# Nanobody substitutions against a DUF3562 protein

The target is a DUF3562 domain-containing protein from Mycobacteriaceae, possibly a single domain of it.

Target sequence: MAAKTEEQVFTEIETRLTAKFADLPPARVTTVIDGARQQFAGSPIRDFVPLLVERRAEQELARLLADDAAR

Starting nanobody: EVQLVESGGGLVQPGGSLTLSCAASGFIFSTYIMAWYRQAPGKKRELVAGILDNGSKKYMDSVKGRFTISRDNAKNSVYLQMNSLRAEDTAVYYCAALDFRPGPSGSVTVYWGQGTLVTVSS

Structure prediction before any mutation:
């Protein structure tokens, strides 16, 4: 079985984070993931990029959800 | 000065086990991604396993279920438990410390150990 491409891994991340943060609009989840991906776009070592992007996006989504609840 | 010192390599029969260790110094260990890479003769260096500062783990497909990476932040050490070893696991294994700190450039700083040889042969 061939290894997953980076793009396949990000599709899985988007599915997981959209489900985890269902109280946020899906477009907001996509935007946060894309912003985090851009921060690593120039990295020559790609082995950990999806894990780092997911962690960073999850932290930002948690912050946004907390800000919405505090309103 | 950053130092990564690997140990635990050696000659082992197929089906055997080895534990690799990497002792680290010269940086704040708990904030780095630690990883094991390997390089067989004539091949590119490839990721075997990695463990993030938060404990998340990544393995190459061919070692899943056989290898386990772990870290001990109190001892500044990372380990690779290798079980069910096969001839194709023969390689020099390198400890790596990776700093993926967030930033506009996405820069990565990598430190490498000198490597420890693992030979799996009858």
């Amino acid at each position: 079985m061939a290894a997953k491409t980076e793009e396949q891994v990000f599709t899985e991340i988007e599915t997981r984070l959209t489900a985890k943060f269902a109280d946020l609009p899906p477009a907001r989840v996509t935007t946060v993931i894309d912003g985090a991906r851009q921060q690593f776009a120039g990295s020559p070592i790609r082995d950990f990029v999806p894990l780092l992007v997911e962690r960073r996006a999850e932290q930002e989504l948690a912050r946004l959800l907390a800000d919405d609840a505090a309103r | 000065e950053v130092q990564l010192v690997e140990s635990g390599g050696g000659l082992v029969q197929p089906g055997g086990s080895l534990t690799l260790s990497c002792a680290a110094s010269g940086f704040i260990f708990s904030t780095y991604i630690m990883a094991w890479y390997r390089q067989a003769p004539g091949k590119k260096r490839e990721l075997v396993a990695g463990i993030l500062d938060n404990g998340s783990k990544k393995y190459m497909d061919s070692v899943k279920g056989r290898f386990t990476i772990s870290r001990d932040n109190a001892k500044n050490s990372v380990y690779l438990q290798m079980n069910s070893l096969r001839a194709e696991d023969t390689a020099v294994y390198y400890c790596a410390a990776l700093d993926f700190r967030p930033g506009p450039s996405g820069s990565v700083t990598v430190y490498w150990g000198q490597g420890t040889l693992v030979t799996v042969s009858s």

Numbering is sequential along each chain and follows no antibody scheme. The target site runs from Gln38 to Arg56, where a loop joins two helical stretches. It offers hydrophobic Phe40, Ile45, Phe48, Leu51 and Leu52, alongside charged Asp47, Arg55 and Arg56.

All structures and binding outcomes here are predicted, not measured. Each design makes substitutions in the current lead, the best nanobody so far, and they carry forward only if that design takes the lead.

## Ile33Pro and Lys58Val

Ile33 in CDR1 rests on target Phe48 and Leu52, and Lys58 in CDR2 on target Asp47, Phe48 and Leu51. This design is predicted to be a worse binder than the starting nanobody. No reliable pose emerges, so contacts cannot explain the result.

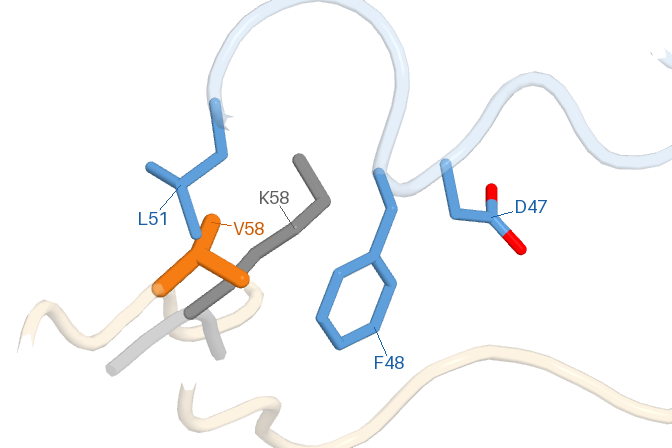
Lys58Val, with the old side chain gray, the new one orange, and target Asp47, Phe48 and Leu51 blue. Here and below, any dashes link polar atoms that lie close in one sampled model; the text counts only contacts that most of the models share.

## Ser105Gly

Ser105 in CDR3 grazes target Gln39. Given glycine here, the nanobody is predicted to bind better, and this design becomes the current lead. Gly105 has no stable contact itself, but binder Gly103 gains a backbone hydrogen bond with target Gln39, while binder Phe100 and Pro102 reach target Ser43 and Phe40, respectively. Glycine may help this version of the loop settle.

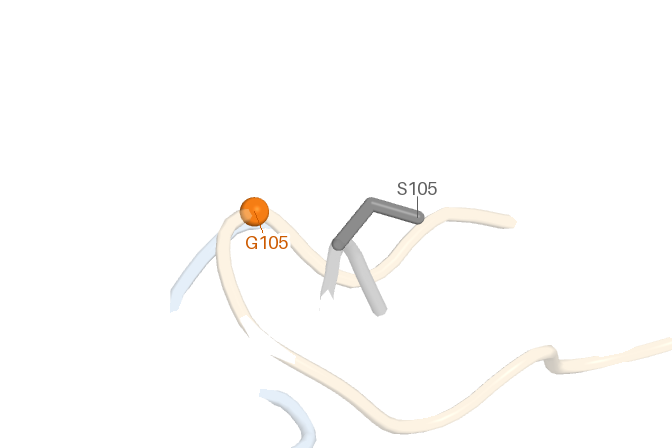
Ser105Gly, with no target residue near enough to draw.

## Asn54Asp and Ser56Thr

In CDR2, Asn54 brushes target Arg55, and Ser56 has no consistent partner. With these substitutions, interaction is predicted to be favored, and both join the current lead. Asp54 packs against target Arg55 and forms a salt bridge with it, while Thr56 just reaches target Leu51. Charge pairing is the likelier cause, though neither substitution is tested alone.

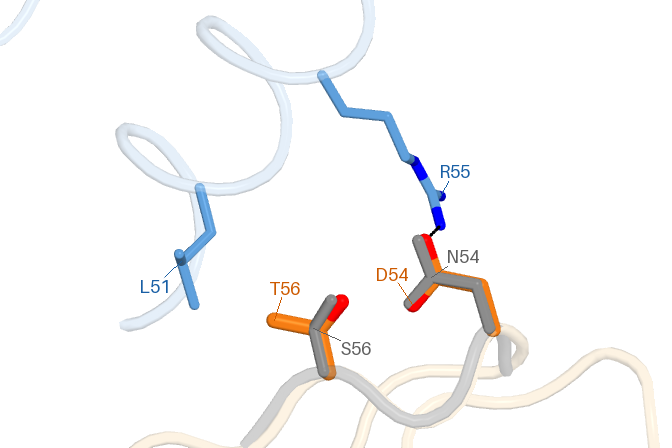
Asn54Asp and Ser56Thr beside target Leu51 and Arg55.

## Ile28Thr and Phe100Tyr

Ile28 in CDR1 makes no lasting contact, whereas Phe100 in CDR3 lies among target Phe40, Ser43, Ile45, Phe48 and Leu52. Computationally, this design binds more favorably than the current lead and replaces it. Tyr100 keeps that packing, adds target Val49 and hydrogen-bonds to the backbone of target Ile45. Thr28 stays uninvolved, so the gain plausibly comes from the tyrosine hydroxyl anchoring the ring.

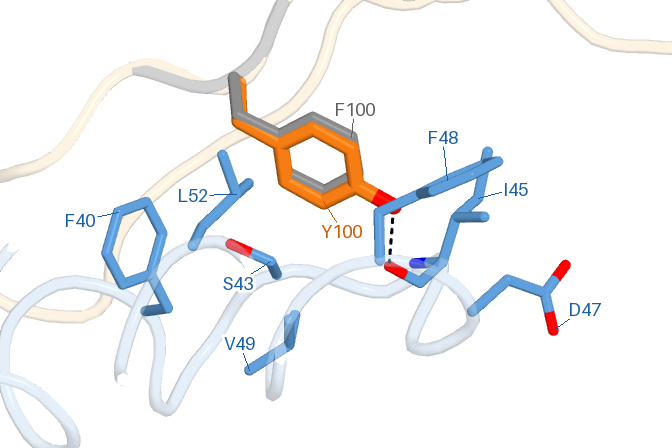
Phe100Tyr among target Phe40, Ile45, Phe48, Val49 and Leu52.

## Asp54Trp and Lys58Asn

Asp54 pairs with target Arg55. Lys58 now hydrogen-bonds to the backbone of target Asp47 and lies along target Phe48 and Leu51. The design is modelled as a far worse binder than the current lead. It has no dependable pose, but losing both the acid and lysine's reach could be responsible.

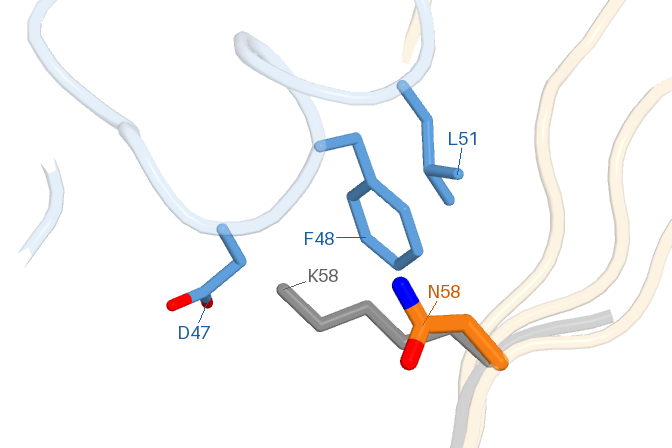
Lys58Asn, overlaid on the earlier design's pose, with target Asp47, Phe48 and Leu51.

## Asp54Ser and Tyr100Leu

Asp54 holds target Arg55, and Tyr100 covers the target's hydrophobic patch. With serine and leucine, the nanobody is expected to bind far worse. Ser54 only skims Arg55, and Leu100 retains just target Leu52. The design probably suffers from giving up a salt bridge and broad aromatic packing together.

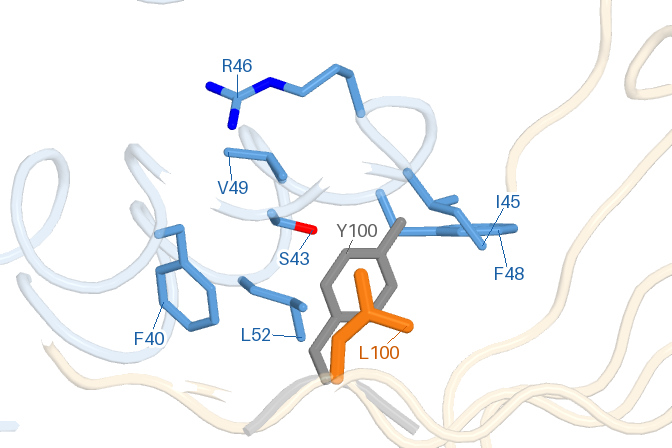
Tyr100Leu with target Phe40, Ile45, Phe48 and Leu52.

## Ile33Tyr and Lys58Thr

Ile33 contacts target Phe48 and Leu52, while Lys58 bonds to the target backbone at Asp47. Interaction is expected to be strongly disfavored in this design. Tyr33 gains a hydrogen bond to target Arg55 but leaves Phe48. Thr58 keeps its packing but seems too short for the backbone bond. Either loss may outweigh the gain.

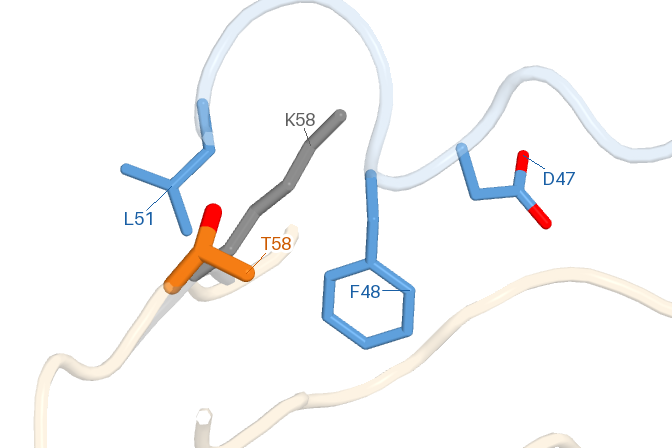
Lys58Thr beside target Asp47, Phe48 and Leu51.

## Tyr100Phe and Gly105Ser

Tyr100 bonds to the target backbone at Ile45, and Gly105 now does so at Gly42 and Ser43. In the calculation, this double reversion binds less favorably than the current lead. Those bonds disappear, and Phe100 no longer packs against target Phe40 or Val49. The ring may sit less securely without its hydroxyl.

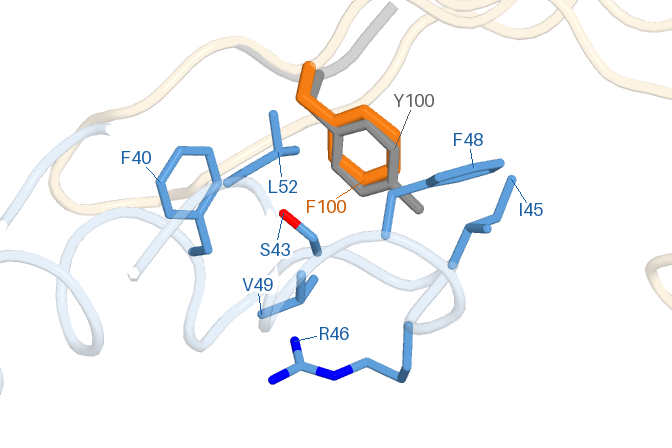
Tyr100Phe with target Phe40, Ile45, Phe48 and Val49.

## Gly50Lys and Gly106Ser

Gly50 in CDR2 lightly touches target Phe48, and Gly106 in CDR3 skims target Gln39, Gly42 and Ser43. The predicted result is a far worse binder than the current lead. No trustworthy pose is found, though lysine might crowd the space Phe48 occupies.

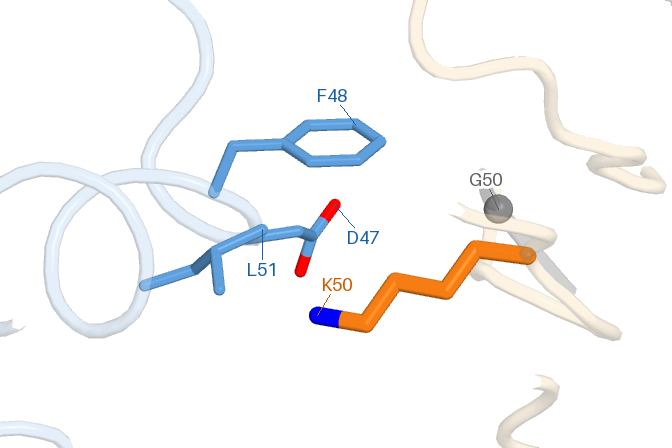
Gly50Lys near target Asp47, Phe48 and Leu51.

## Leu98Arg and Gly105Met

Leu98 in CDR3 sits against target Ile45 and Phe48, and Gly105 bonds to the target loop. Given these substitutions, the nanobody is predicted to bind much worse. Arg98 trades that packing for a hydrogen bond to target Ser43, and Met105 loses hold of the loop. A charge probably suits this hydrophobic spot poorly, although methionine may contribute.

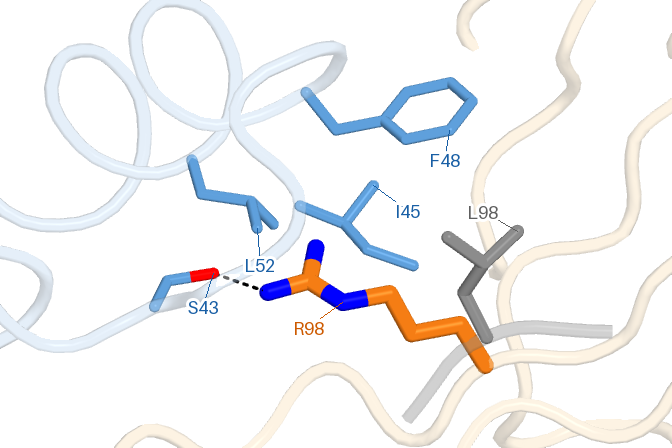
Leu98Arg with target Ser43, Ile45, Phe48 and Leu52.

## Tyr100Glu and Gly105Asn

Tyr100 spans the hydrophobic patch, while Gly105 pairs with target Gly42 and Ser43. Here interaction is predicted to be heavily disfavored. Glu100 forms a salt bridge with target Arg55 but packs only against target Leu52, and Asn105 has no stable contact. The new charge pair apparently cannot repay these losses.

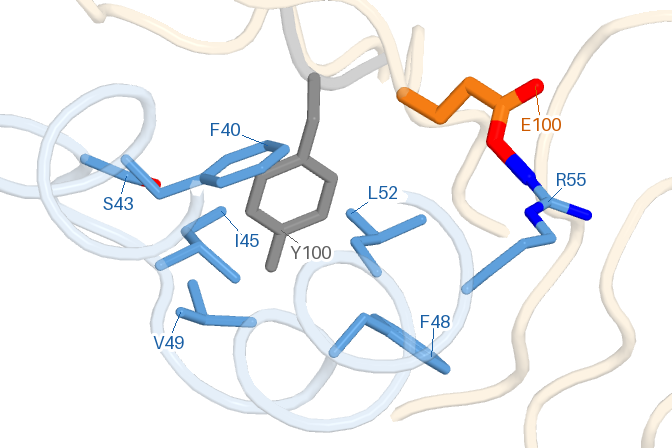
Tyr100Glu with target Phe40, Phe48, Leu52 and Arg55.

## Leu98Phe and Arg101Tyr

Leu98 meets target Ile45 and Phe48, and Arg101, also in CDR3, grazes target Gln39. Computationally, the design binds unfavorably compared with the current lead. Phe98 keeps both partners and Tyr101 has none, but binder Leu47, Leu52 and Tyr100 each lose some packing. The bulkier Phe98 may shift the surrounding fit.

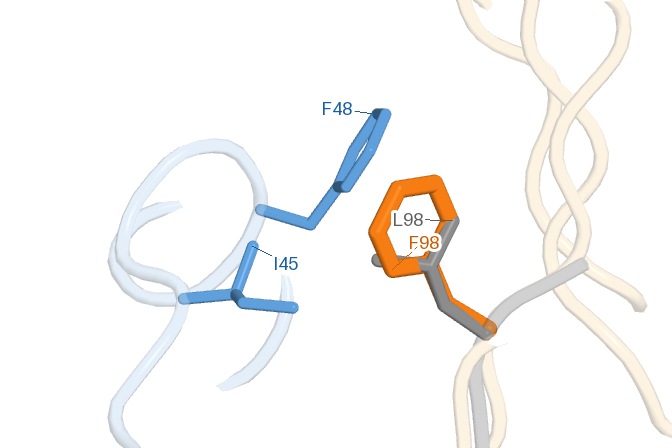
Leu98Phe against target Ile45 and Phe48.

## Asp54Glu and Pro102Lys

Asp54 pairs with target Arg55, and Pro102 in CDR3 rests on target Phe40 and Arg56. This design is a worse predicted binder than the current lead. Glu54 preserves the salt bridge, but Lys102 disengages and binder Gly103 loses its bonds to target Gln39. This suggests that proline helps shape the loop.

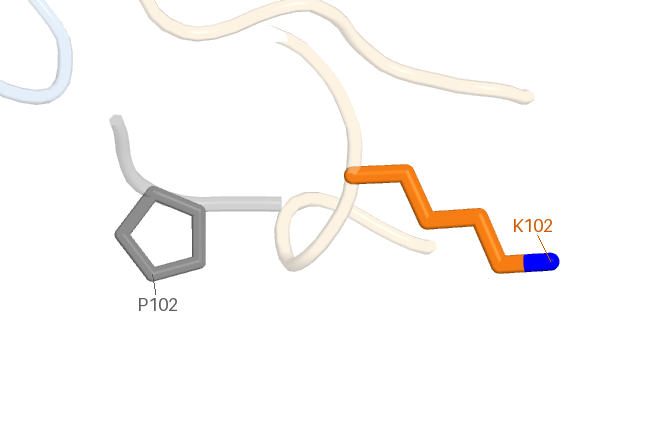
Pro102Lys, with the old binder overlaid on the new pose and no target residue near enough to draw.

## Tyr100Gly and Ser107Asp

Tyr100 fills the hydrophobic patch, while Ser107 in CDR3 brushes target Ser43. With this pair, the nanobody is expected to bind far worse. Gly100 scarcely reaches target Phe40 and Leu52, and Asp107 only skirts the target loop. Other CDR3 contacts rearrange, apparently without making up for the missing ring.

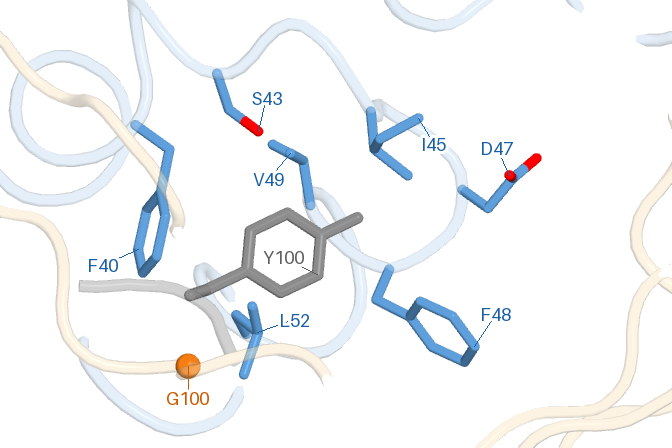
Tyr100Gly with target Phe40, Ile45, Phe48 and Leu52.

## Pro102Glu and Gly103Leu

Pro102 contacts target Phe40 and Arg56, and the Gly103 backbone bonds to target Gln39. Under these substitutions, interaction is expected to be disfavored. Glu102 gains a salt bridge with Arg56, but the proline packing goes, as do the backbone bonds at binder positions 103 and 105. A reshaped loop may be the reason.

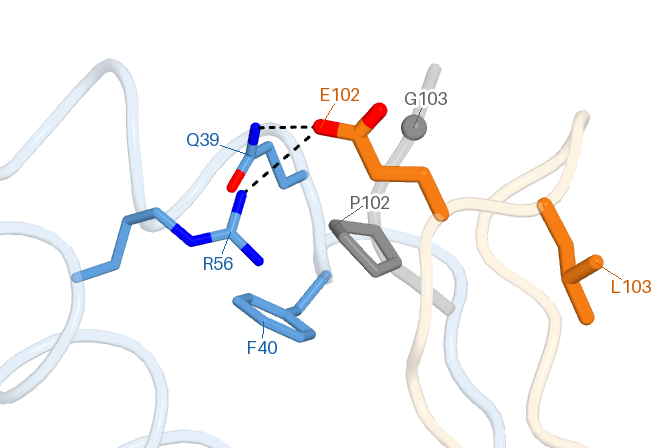
Pro102Glu and Gly103Leu beside target Gln39, Phe40 and Arg56.

## Tyr100Phe and Val110Ile

In CDR3, Tyr100 and Val110 both pack against target Ile45, and tyrosine also bonds to its backbone. The computed binding compares unfavorably with the current lead. Ile110 keeps valine's contact, whereas Phe100 loses the hydrogen bond and its contact with target Val49. The missing hydroxyl is again the likely cause.

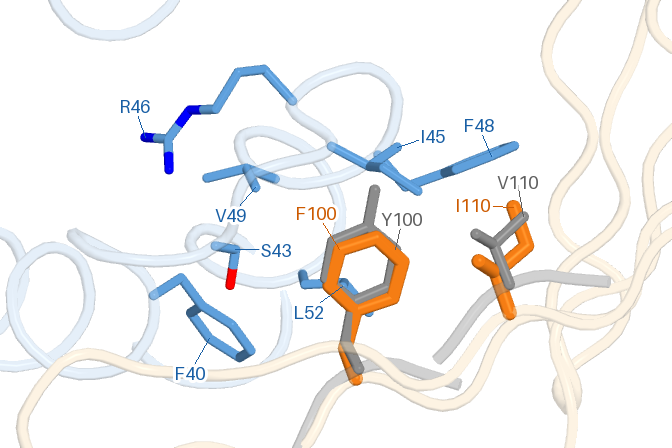
Tyr100Phe and Val110Ile with target Phe40, Ile45, Phe48 and Val49.

## Lys58Tyr and Ser107His

Lys58 engages target Asp47, Phe48 and Leu51, and Ser107 lightly meets target Ser43. The design is predicted to be a worse binder than the current lead. Tyr58 keeps only Leu51, His107 remains marginal, and binder Gly105 loses its backbone bonds. A rigid ring probably cannot reproduce lysine's combination of packing and hydrogen bonding.

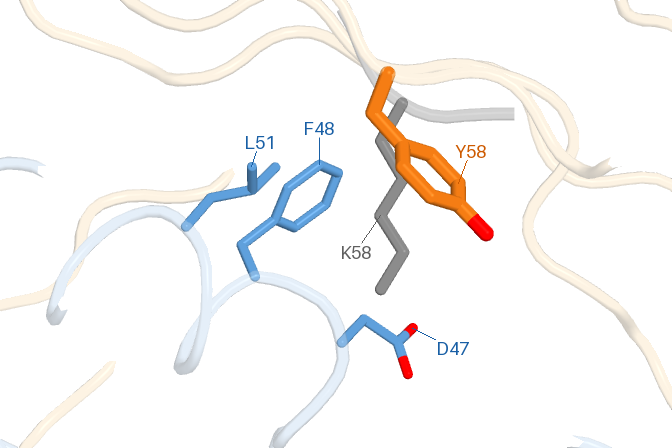
Lys58Tyr near target Asp47, Phe48 and Leu51.

## Gly105Ser

Gly105 makes backbone hydrogen bonds with target Gly42 and Ser43. Given serine again, the nanobody is predicted to bind about as well, and the current lead stays. Ser105 has no stable contact, so those bonds appear dispensable. The contacts do not explain why glycine helps in the starting background but makes little difference here. This result also points to Tyr100Phe as the costly half of the double reversion.

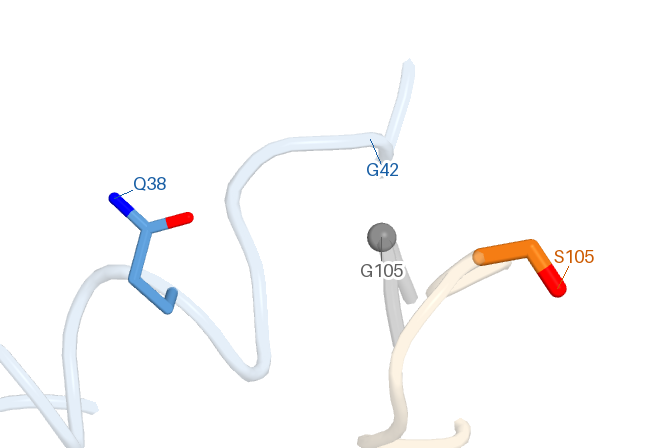
Gly105Ser beside target Gln38 and Gly42.

## Gly50Arg and Ser107Gly

Gly50 just touches target Phe48, and Ser107 grazes target Ser43. Interaction is predicted to be strongly disfavored, and no reliable pose emerges. Both long, positive residues tried at binder position 50 accompany large losses, which suggests limited room, though neither is tested alone.

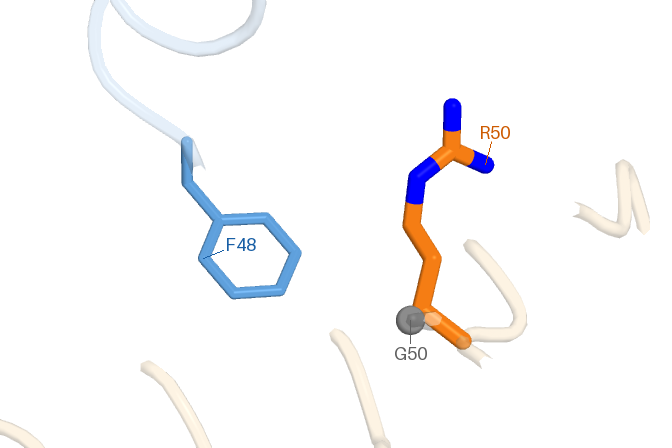
Gly50Arg beside target Phe48.

## The resulting nanobody

The best design overall is the one produced by Ile28Thr and Phe100Tyr, which also carries Asn54Asp, Ser56Thr and Ser105Gly. It is predicted to bind far better than the starting nanobody, with a confidently modelled interface.

Final sequence: EVQLVESGGGLVQPGGSLTLSCAASGFTFSTYIMAWYRQAPGKKRELVAGILDDGTKKYMDSVKGRFTISRDNAKNSVYLQMNSLRAEDTAVYYCAALDYRPGPGGSVTVYWGQGTLVTVSS

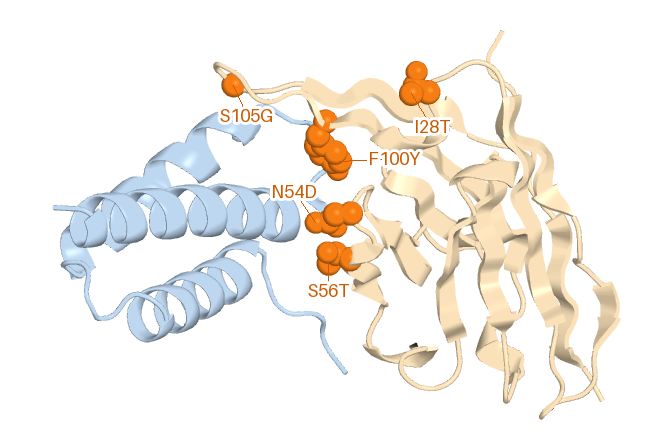
The final complex, with the target pale blue, the binder pale orange, and side chains that differ from the start as orange spheres.

## What this target wants from a binder

The predictions favor hydrophobic cover around target Ile45, Phe48 and Leu52. Binder Tyr100 is central, combining a broad ring with a hydroxyl that can reach the target backbone. Binder Ile33, Ala35, Leu47, Leu52, Leu98, Val108 and Val110 surround it with aliphatic packing.

At the edges, they favor an acid at binder position 54, joining binder Asp53 against target Arg55. They also favor binder Lys58, which hydrogen-bonds to target Asp47, as does framework Tyr37. In CDR3, Pro102 and Gly103 appear to hold the loop against target Gln39, Phe40 and Arg56, while position 105 accepts glycine or serine in the final design.

The predictions argue against replacing binder Tyr100, Lys58 or Pro102, removing the acid at 54, putting long, positive side chains at 50, or adding charge or bulk at 98. Most of this evidence comes from paired substitutions, so individual roles are inferred. Designs that trade existing packing for a new salt bridge or hydrogen bond repeatedly have worse predicted binding.